The target is a bacterial UVR domain-containing protein.

Target sequence: MSADHKPKMMLFHVPEDKELLAAYGELSLRHEHLTHILRMTIKSLADLEVTEALDATAYDGAAKLRDRIKTLARQRLGEGEPLLKLQALLERCRRATEKRNDFIHSVWGKELDGEAFRRTNDHSWHPLPTVEELSSLGKEILVLTNQFNEARLMGFLAEALAKRPIAK

Starting minibinder sequence: MSEAEKLLIEVEEVLKNDPNPSALLLRIRKEVKDAYEKGEELTQTQRFNAAEVIQDGKRALRRQ

Structure prediction before any mutation:
């Protein structure tokens, strides 16, 4: 189905394809894991206790979390290689979230006795994503989550923060 | 020095300075100690868990 297709009627649709629904669910869970690591990065940058960090970030979406990390990182790290590496990771997170939002926040529908489609916020109509598209993005998000968490706990960010301890 | 040994040293230091350690900290110490004694590498999950509790413990010491 091309992006120019405009169905005359829309019925809300949940595909019966269990493999597709499983890929959709896995993508959603993987993105929530990425969001959680962003919250833990705020914990690290602000030297917070875990409950304190979770309370402070409880209602932040991914975009706000990334903005807060940018602000805290500039304050804590200053200009230099650690900040540049963190900003590169954040840009990769931004792109992955945008891809996920394109699939997840579109309205999945179906013409009466017709093909399934999704409608995006710009009112365009697109084919439903394939299992491979959803699974590939989910794997990308998993890799990114692990790279970010490694950086925060054991890698370049952890090392940079160790050189910049916060006084009592 | 292996990664398991490095992490074990840090976990033991956190534990020495914690008069009331959590069940999580004790479980992580056991996992890291077992891997070290067997000459086995830690899984990524074990590495992350150990690093997290070490950071939390160090923070708690700074905040005393």
């Amino acid at each position: 189905m091309s992006a120019d297709h405009k169905p005359k009627m829309m019925l809300f649709h949940v595909p019966e394809d269990k493999e597709l629904l499983a890929a959709y669910g896995e993508l959603s869970l993987r993105h929530e894991h990425l969001t959680h690591i962003l919250r833990m990065t705020i914990k690290s940058l602000a030297d917070l206790e875990v409950t304190e960090a979770l309370d402070a970030t409880a209602y932040d979406g991914a975009a706000k979390l990334r903005d807060r990390i940018k602000t805290l990182a500039r304050q804590r790290l200053g200009e230099g290689e650690p900040l540049l590496k963190l900003q590169a990771l954040l840009e990769r997170c931004r792109r992955a979230t945008e891809k996920r939002n394109d699939f997840i926040h579109s309205v999945w529908g179906k013409e009466l006795d017709g093909e399934a489609f999704r409608r995006t916020n710009d009112h365009s109509w697109h084919p439903l994503p394939t299992v491979e598209e959803l699974s590939s993005l989910g794997k990308e998000i998993l890799v990114l989550t692990n790279q970010f968490n490694e950086a925060r706990l054991m890698g370049f960010l952890a090392e940079a923060l160790a050189k910049r301890p916060i006084a009592k | 020095m292996s990664e398991a040994e490095k992490l074990l040293i840090e976990v033991e230091e956190v534990l020495k300075n914690d008069p009331n350690p959590s069940a999580l900290l004790l479980r992580i110490r056991k996992e890291v100690k077992d891997a070290y004694e067997k000459g086995e590498e830690l899984t990524q999950t074990q590495r992350f868990n150990a690093a997290e509790v070490i950071q939390d413990g160090k923070r708690a010491l700074r905040r005393q």

Every rise, fall or lack of change in binding described here is a computational estimate, and the structures are likewise predicted rather than measured.

## Variant 1: Asn20Lys

The binder change Asn20Lys leaves computed binding about the same. Position 20 lies in a loop, where neither asparagine nor lysine keeps up a contact with the target, so the added positive charge appears to have no partner. The starting design remains the running best.

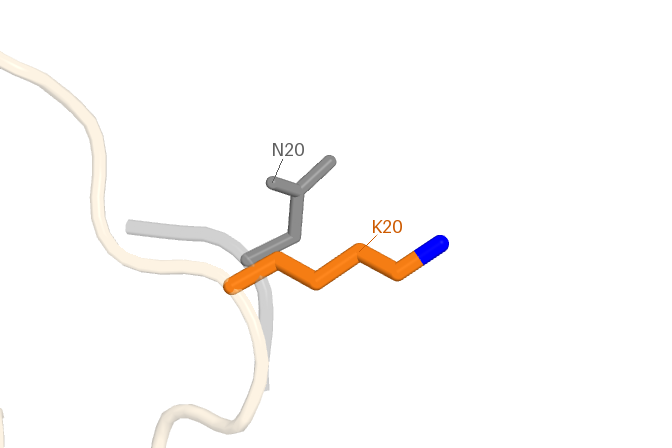
Asn20Lys has no target residue near enough to draw; close-ups show the old side chain in gray, the new one in orange and any target residues in blue. Throughout, dashed lines are the polar contacts of just the one model drawn; some don't hold up in repeat predictions, and the text doesn't count them.

## Variant 2: Glu3Ile/Arg62Lys/Arg63Asn

With Glu3Ile/Arg62Lys/Arg63Asn, computed binding goes down sharply. In the running best, Glu3 in the binder's first helix rests against target Met154, while Arg62 and Arg63, at the end of the third helix, both form salt bridges with target Asp47. Arg63 also hydrogen-bonds to that residue's backbone. The variant cannot be placed reliably on the target. Weaker pairing with Asp47 is a plausible cause, though the three changes cannot be separated.

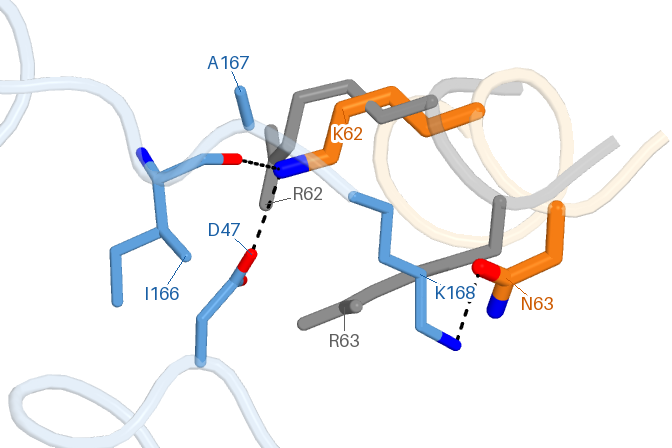
Arg62Lys and Arg63Asn are shown with target Asp47, Ile166, Ala167 and Lys168.

## Variant 3: Glu52Ala

Glu52Ala alone sends computed binding far down. The binder's Glu52, in the third helix, forms salt bridges with target Lys43 and Arg152 and lies against target Leu153. Alanine has neither the charge nor the reach to join two basic side chains, and no dependable bound arrangement emerges. This suggests that the glutamate is an anchor of the interface.

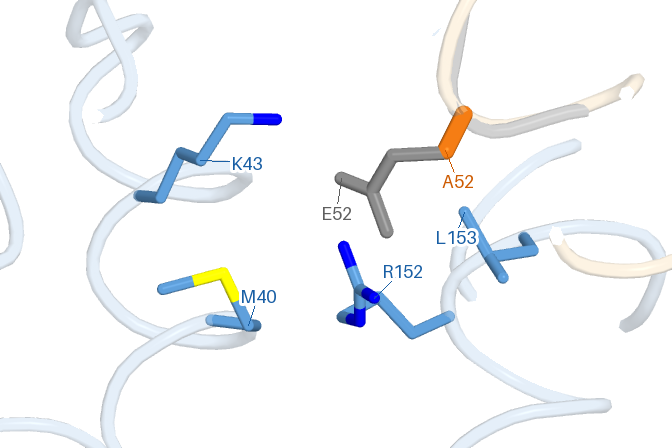
Glu52Ala is overlaid on the earlier design's pose, with target Met40, Lys43, Arg152 and Leu153.

## Variant 4: Gln55Met

Computed binding holds roughly steady with Gln55Met, and the change is not kept. Gln55, in the binder's third helix, hydrogen-bonds to the backbone of target Arg152. Methionine gives up that bond and only grazes target Lys43, Ser44, Arg152 and Leu153. Either the bond is worth little, or light nonpolar contact makes up for it.

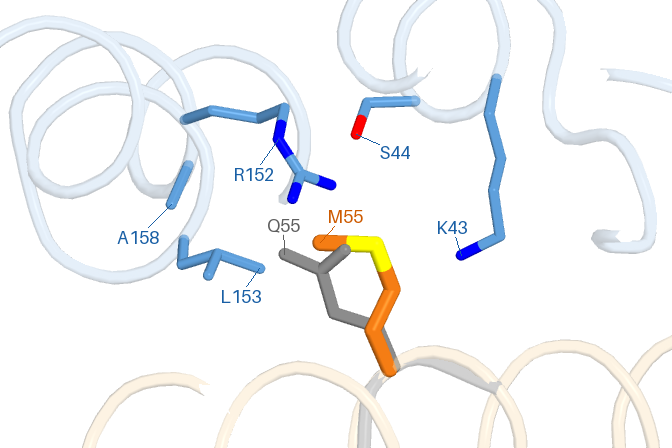
Gln55Met appears among target Lys43, Ser44, Arg152, Leu153 and Ala158.

## Variant 5: Glu3Ile/Arg59Thr/Arg63Tyr

The combination Glu3Ile/Arg59Thr/Arg63Tyr brings computed binding down steeply. Arg59, in the binder's third helix, normally lies along target loop residues Asp47, Leu48 and Glu49, bonding to the Asp47 backbone and pairing with the target's Glu52. Threonine is short and neutral, and tyrosine at 63 removes another positive charge facing this acidic patch. Lost charge pairing may explain why the modelled complex becomes uncertain, but no single change can be blamed.

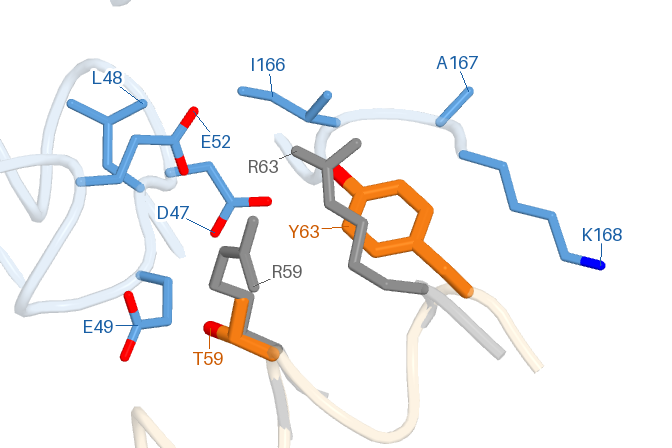
Arg59Thr and Arg63Tyr are laid onto the earlier design's pose, near target Asp47, Leu48, Glu49 and Glu52.

## Variant 6: Leu24Glu

With Leu24Glu, computed binding goes up. Neither residue at this position in the binder's second helix has a lasting contact with the target. Elsewhere, binder Phe48 gains contact with target Met154, and binder Arg47 loses its salt bridge to target Glu150. Binder Arg59 moves its backbone hydrogen bond from target Asp47 to Leu48, loses its pairing with target Glu52 and nears the like charge of target Lys43. These mixed shifts do not explain the gain. Leu24Glu is carried forward in the new running best.

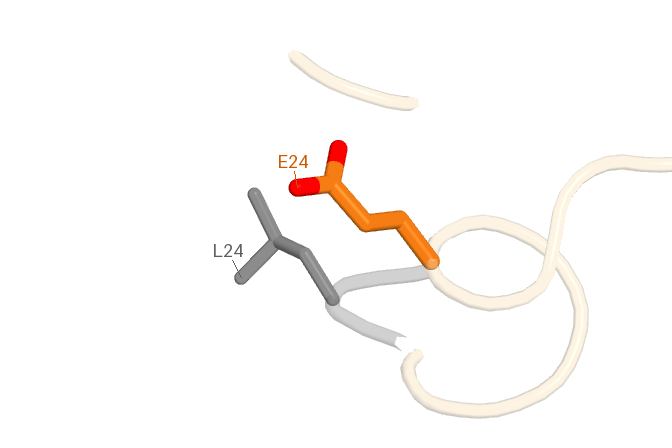
Leu24Glu is shown with no target residue close enough to draw.

## Variant 7: Glu3Asp/Ala51Ile/Arg62Glu

Glu3Asp/Ala51Ile/Arg62Glu takes computed binding down by a wide margin. Asp3 loses a faint contact with target Met154. In the third helix, Ile51 sits against target Leu153 and Met154 as alanine did, but with more bulk. Glu62 gives up the salt bridge to target Asp47 and a backbone hydrogen bond to target Lys168. Binder Arg59 now pairs with Asp47 but loses its packing there and its hold on target Leu48. Crowding at 51 and charge reversal at 62 could both contribute.

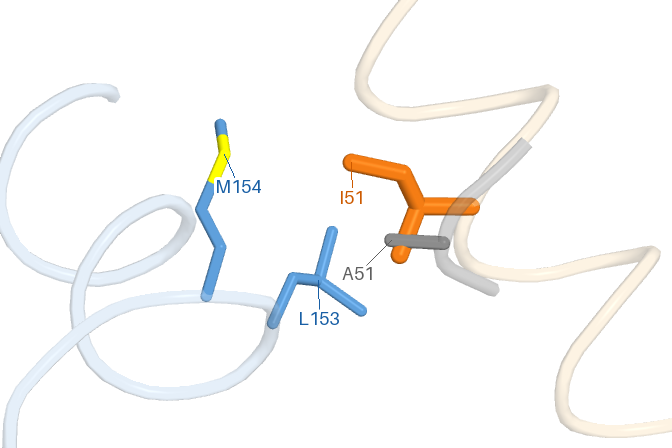
Ala51Ile is shown beside target Leu153 and Met154.

## Variant 8: Phe48Trp/Gln55Asp/Arg62Met

For Phe48Trp/Gln55Asp/Arg62Met, computed binding goes down. Phe48, in the binder's third helix, covers target Asn149, Glu150, Leu153 and Met154. Tryptophan trades Met154 for Asn146 and adds a hydrogen bond to Glu150. Asp55, however, loses the bond that glutamine makes to the target Leu153 backbone in the running best, and Met62 cannot form a salt bridge with target Asp47. New bridges from binder Arg59 to target Asp47 and from binder Arg63 to target Glu49 apparently do not compensate.

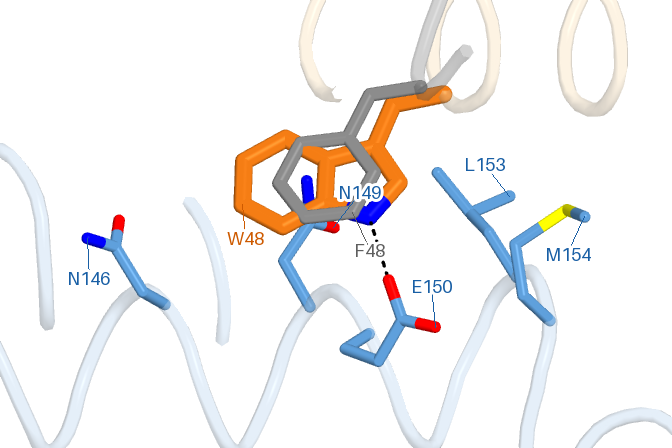
Phe48Trp is drawn with target Asn146, Asn149, Glu150, Leu153 and Met154.

## Variant 9: Phe48Tyr/Arg63Tyr

Under Phe48Tyr/Arg63Tyr, computed binding goes a long way down. The first change adds a hydroxyl to a ring that lies against the target. The second removes an arginine that, in the running best, bonds to the backbone of target Asp47 and pairs with target Glu52. The variant's placement is too uncertain to show what either tyrosine does, and either could be responsible.

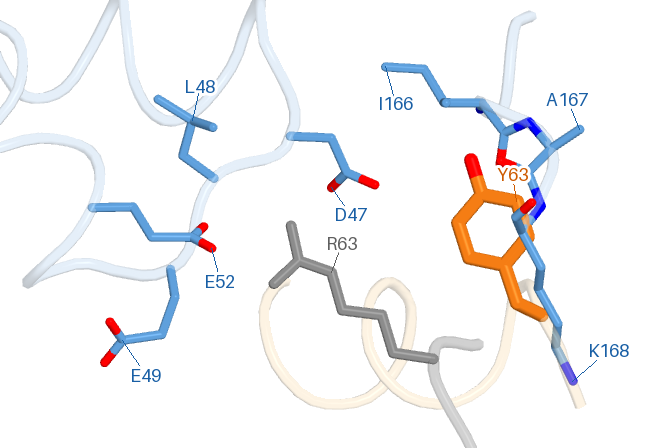
Arg63Tyr is superimposed on the earlier design's pose, with target Asp47, Leu48, Glu49 and Glu52.

## Variant 10: Ala23Pro/Phe48Trp

Ala23Pro/Phe48Trp moves computed binding up. Binder Trp48 again spreads across target Asn146, Asn149, Glu150 and Leu153 and hydrogen-bonds to Glu150. An indole offers a broad face and an NH donor, which seems to suit this partly polar helical surface. Position 23, in the second helix, has no stable target contact before or after, while binder Leu7 takes over from Arg47 against target Met154.

Tryptophan is the more visible explanation, and the drop in variant 8 may then have come from its companions, but a contribution from proline cannot be excluded. Both changes join Leu24Glu in the running best.

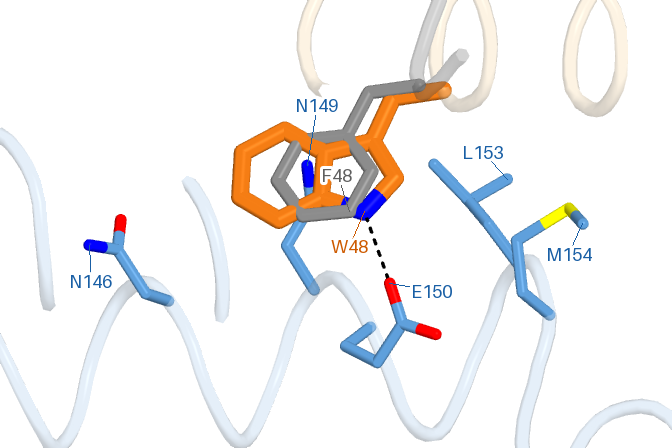
Phe48Trp is seen against target Asn146, Asn149, Glu150, Leu153 and Met154.

## Variant 11: Arg62Glu

On its own, Arg62Glu brings computed binding down. The salt bridge to target Asp47 gives way to two negative charges close together. A backbone hydrogen bond to target Lys168 and a new bridge from binder Arg63 to target Glu49 do not appear to offset this switch from attraction to repulsion.

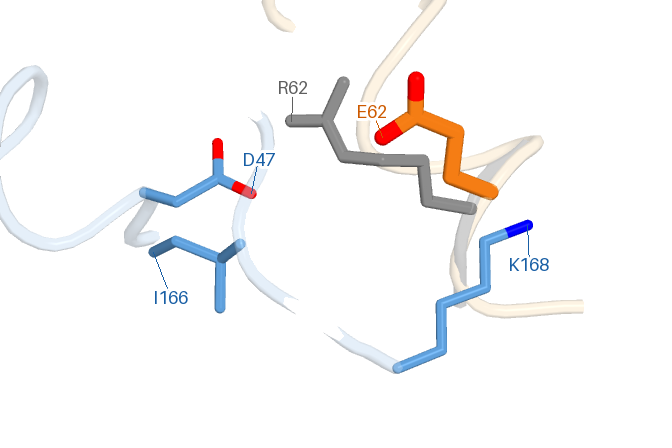
Arg62Glu is shown with target Asp47, Ile166 and Lys168.

## Variant 12: Lys6Glu/Ile28Val/Gln55Leu

With Lys6Glu/Ile28Val/Gln55Leu, computed binding goes up. Positions 6 and 28, in the first and second helices, make no persistent target contact in either form. Leu55 loses glutamine's bond to the target Leu153 backbone and just brushes Arg152 and Leu153, a further sign that a hydrogen bond here is dispensable.

Binder Arg47 regains its salt bridge to target Glu150 and replaces Leu7 against target Met154. Binder Arg59 leaves the vicinity of target Lys43 and returns its hydrogen bond from the Leu48 backbone to that of Asp47. Better charge pairing may underlie the gain, though it cannot be assigned to one change. All three enter the running best.

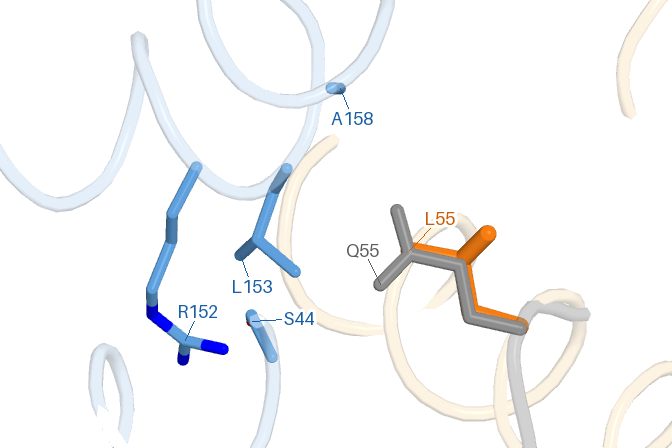
Gln55Leu appears with target Ser44, Arg152, Leu153 and Ala158.

## Variant 13: Glu3Trp

Glu3Trp pushes computed binding down. Tryptophan settles against target Met154, which glutamate only skimmed, and binder Trp48 reaches that methionine too. At the same time, binder Ala51 loses contact with Met154 and binder Arg47 loses its bridge to target Glu150. The large ring seems to gain its packing at the expense of existing interactions.

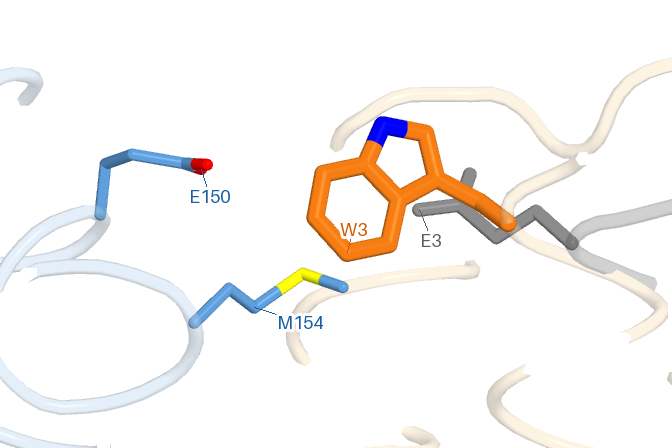
Glu3Trp is drawn beside target Glu150 and Met154.

## Variant 14: Trp48Tyr/Ala51Val/Arg59Leu

After Trp48Tyr/Ala51Val/Arg59Leu, computed binding goes down heavily. The changes remove the indole that bonds to target Glu150, enlarge the small residue facing target Leu153 and Met154, and take away the charge paired with target Glu52. No trustworthy complex is predicted, so any or all of these disturbances to the third helix may matter.

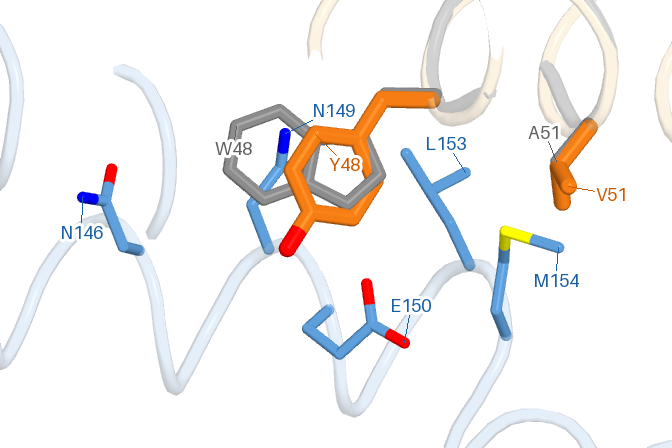
Trp48Tyr and Ala51Val are laid onto the earlier design's pose, with target Asn146, Asn149, Glu150, Leu153 and Met154.

## Variant 15: Arg62Lys

With Arg62Lys, computed binding goes down. Lysine keeps the positive charge, yet the salt bridge to target Asp47 disappears, leaving only a glancing contact with target Pro165. Charge alone therefore seems insufficient. Arginine's longer reach and its flat guanidinium group, well matched to a carboxylate, probably make the difference.

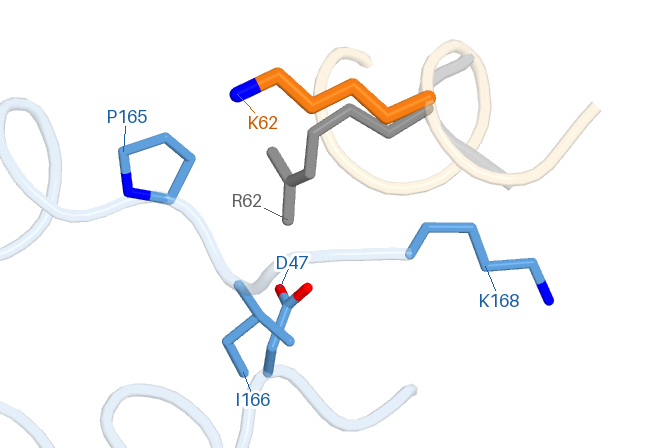
Arg62Lys is shown among target Asp47, Pro165, Ile166 and Lys168.

## Variant 16: Trp48Ser

The single change Trp48Ser drives computed binding far down. Serine can form hydrogen bonds, but it is much too small to span the target surface from Asn146 to Leu153, and the binder no longer has a well-defined predicted position. The broad contact of a large ring appears central to the interface.

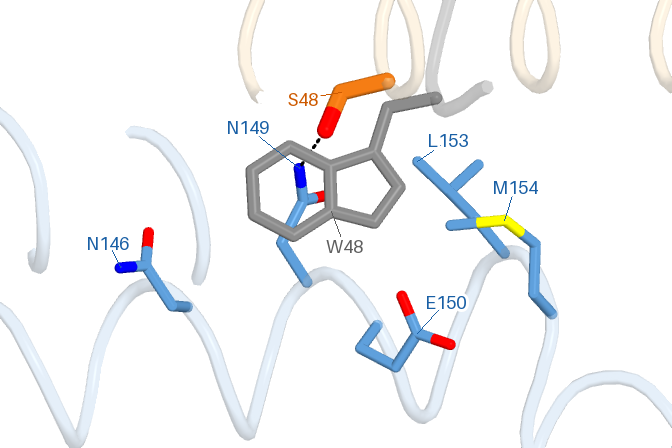
Trp48Ser is shown with target Asn146, Asn149, Glu150, Leu153 and Met154.

## Variant 17: Arg62Leu

Arg62Leu sends computed binding down steeply. Leucine cannot pair with target Asp47 and makes only slight contact with target Pro165 and Lys168. The binder also shifts on the target: its Trp48 loses packing against Glu150, and its Arg59 loses target Leu48 and Glu52. These wider losses may be why leucine costs more than lysine or glutamate at this position.

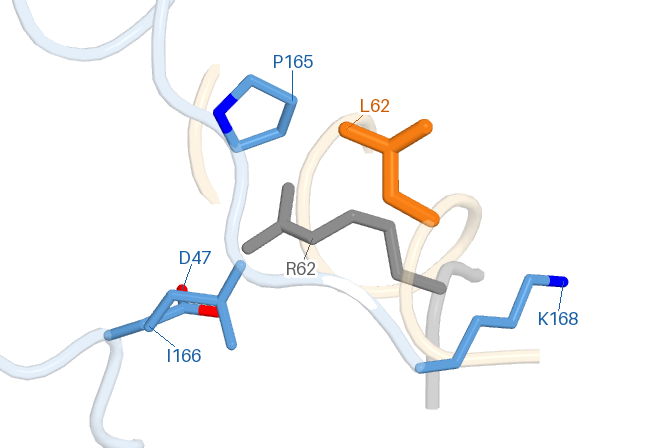
Arg62Leu is drawn with target Asp47, Pro165, Ile166 and Lys168.

## Variant 18: Trp48Asn/Arg62His/Arg63Tyr

For Trp48Asn/Arg62His/Arg63Tyr, computed binding goes down greatly. Asparagine lacks the ring that covers the target helix around Glu150, and neither the mostly neutral histidine nor tyrosine is likely to replace an arginine bridge to target Asp47. The prediction settles on no reliable arrangement, consistent with weakening both ends of the contact surface, although each change's share is unknown.

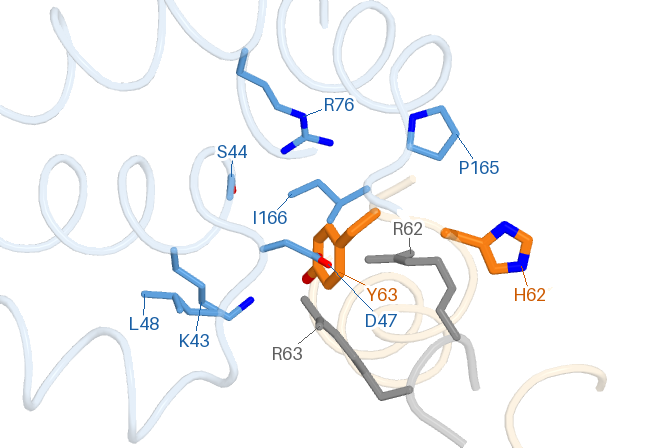
Arg62His and Arg63Tyr are overlaid on the earlier design's pose, with target residues including Lys43, Asp47, Leu48 and Ile166.

## Variant 19: Glu3Phe/Arg63Val

Glu3Phe/Arg63Val takes computed binding down. Phe3 lies against target Met154, while binder Arg47 loses both that methionine and its bridge to target Glu150, partly echoing Glu3Trp. Val63 keeps neither the salt bridge nor the backbone hydrogen bond that arginine made with target Asp47. Both changes offer plausible reasons for the decline.

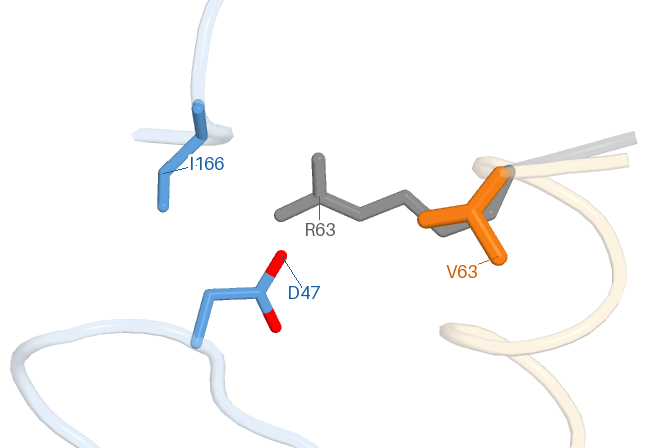
Arg63Val is shown beside target Asp47 and Ile166.

## What the target asks of a binder

The best design overall is variant 12, which carries Lys6Glu/Ala23Pro/Leu24Glu/Ile28Val/Phe48Trp/Gln55Leu. Its computed binding is far above that of the starting design, and its interface is predicted with confidence.

Final sequence: MSEAEELLIEVEEVLKNDPNPSPELLRVRKEVKDAYEKGEELTQTQRWNAAEVILDGKRALRRQ

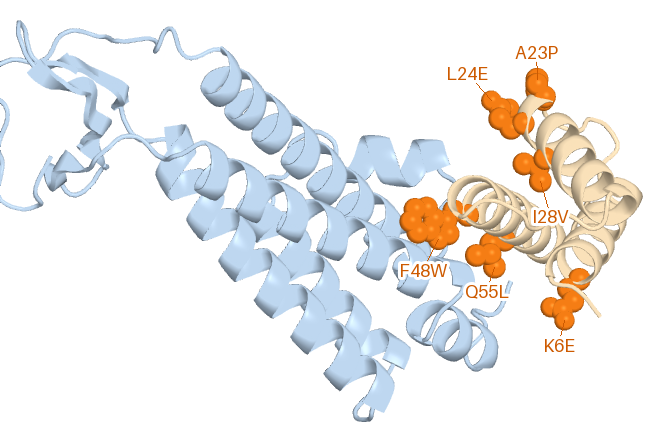
The whole final complex is shown with the target in pale blue, the binder in pale orange and the side chains that differ from the start as orange spheres.

The predictions favor an interface carried by the binder's third helix. At one end, they favor a large aromatic residue at 48, with tryptophan covering target Asn146, Asn149, Glu150 and Leu153 and hydrogen-bonding to Glu150. Beside it, the small Ala51 fits against target Leu153 and Met154. Binder Arg47 pairs with target Glu150 and rests on Met154, though each of these contacts is lost in a variant that improves.

Farther along, the predictions favor complementary charges. Binder Glu52 bridges target Lys43 and Arg152, and binder Asp56, never varied, also pairs with Lys43. Arginines at 59, 62 and 63 meet the target's acidic patch, the first pairing with target Glu52 and the other two with Asp47. The evidence is firmest for binder positions 48, 52 and 62, where single changes lower computed binding. Position 55 tolerates nonpolar side chains, and changes away from the interface can help, as Leu24Glu does, for reasons the contacts leave open.

The predictions argue against a small residue at 48, removal of the acid at 52 and replacement of Arg62, even by lysine. They also disfavor an aromatic ring at 3. With less certainty, because these changes come only in combinations, they disfavor a branched residue at 51, tyrosine at 48 and the loss of arginine at 59 or 63.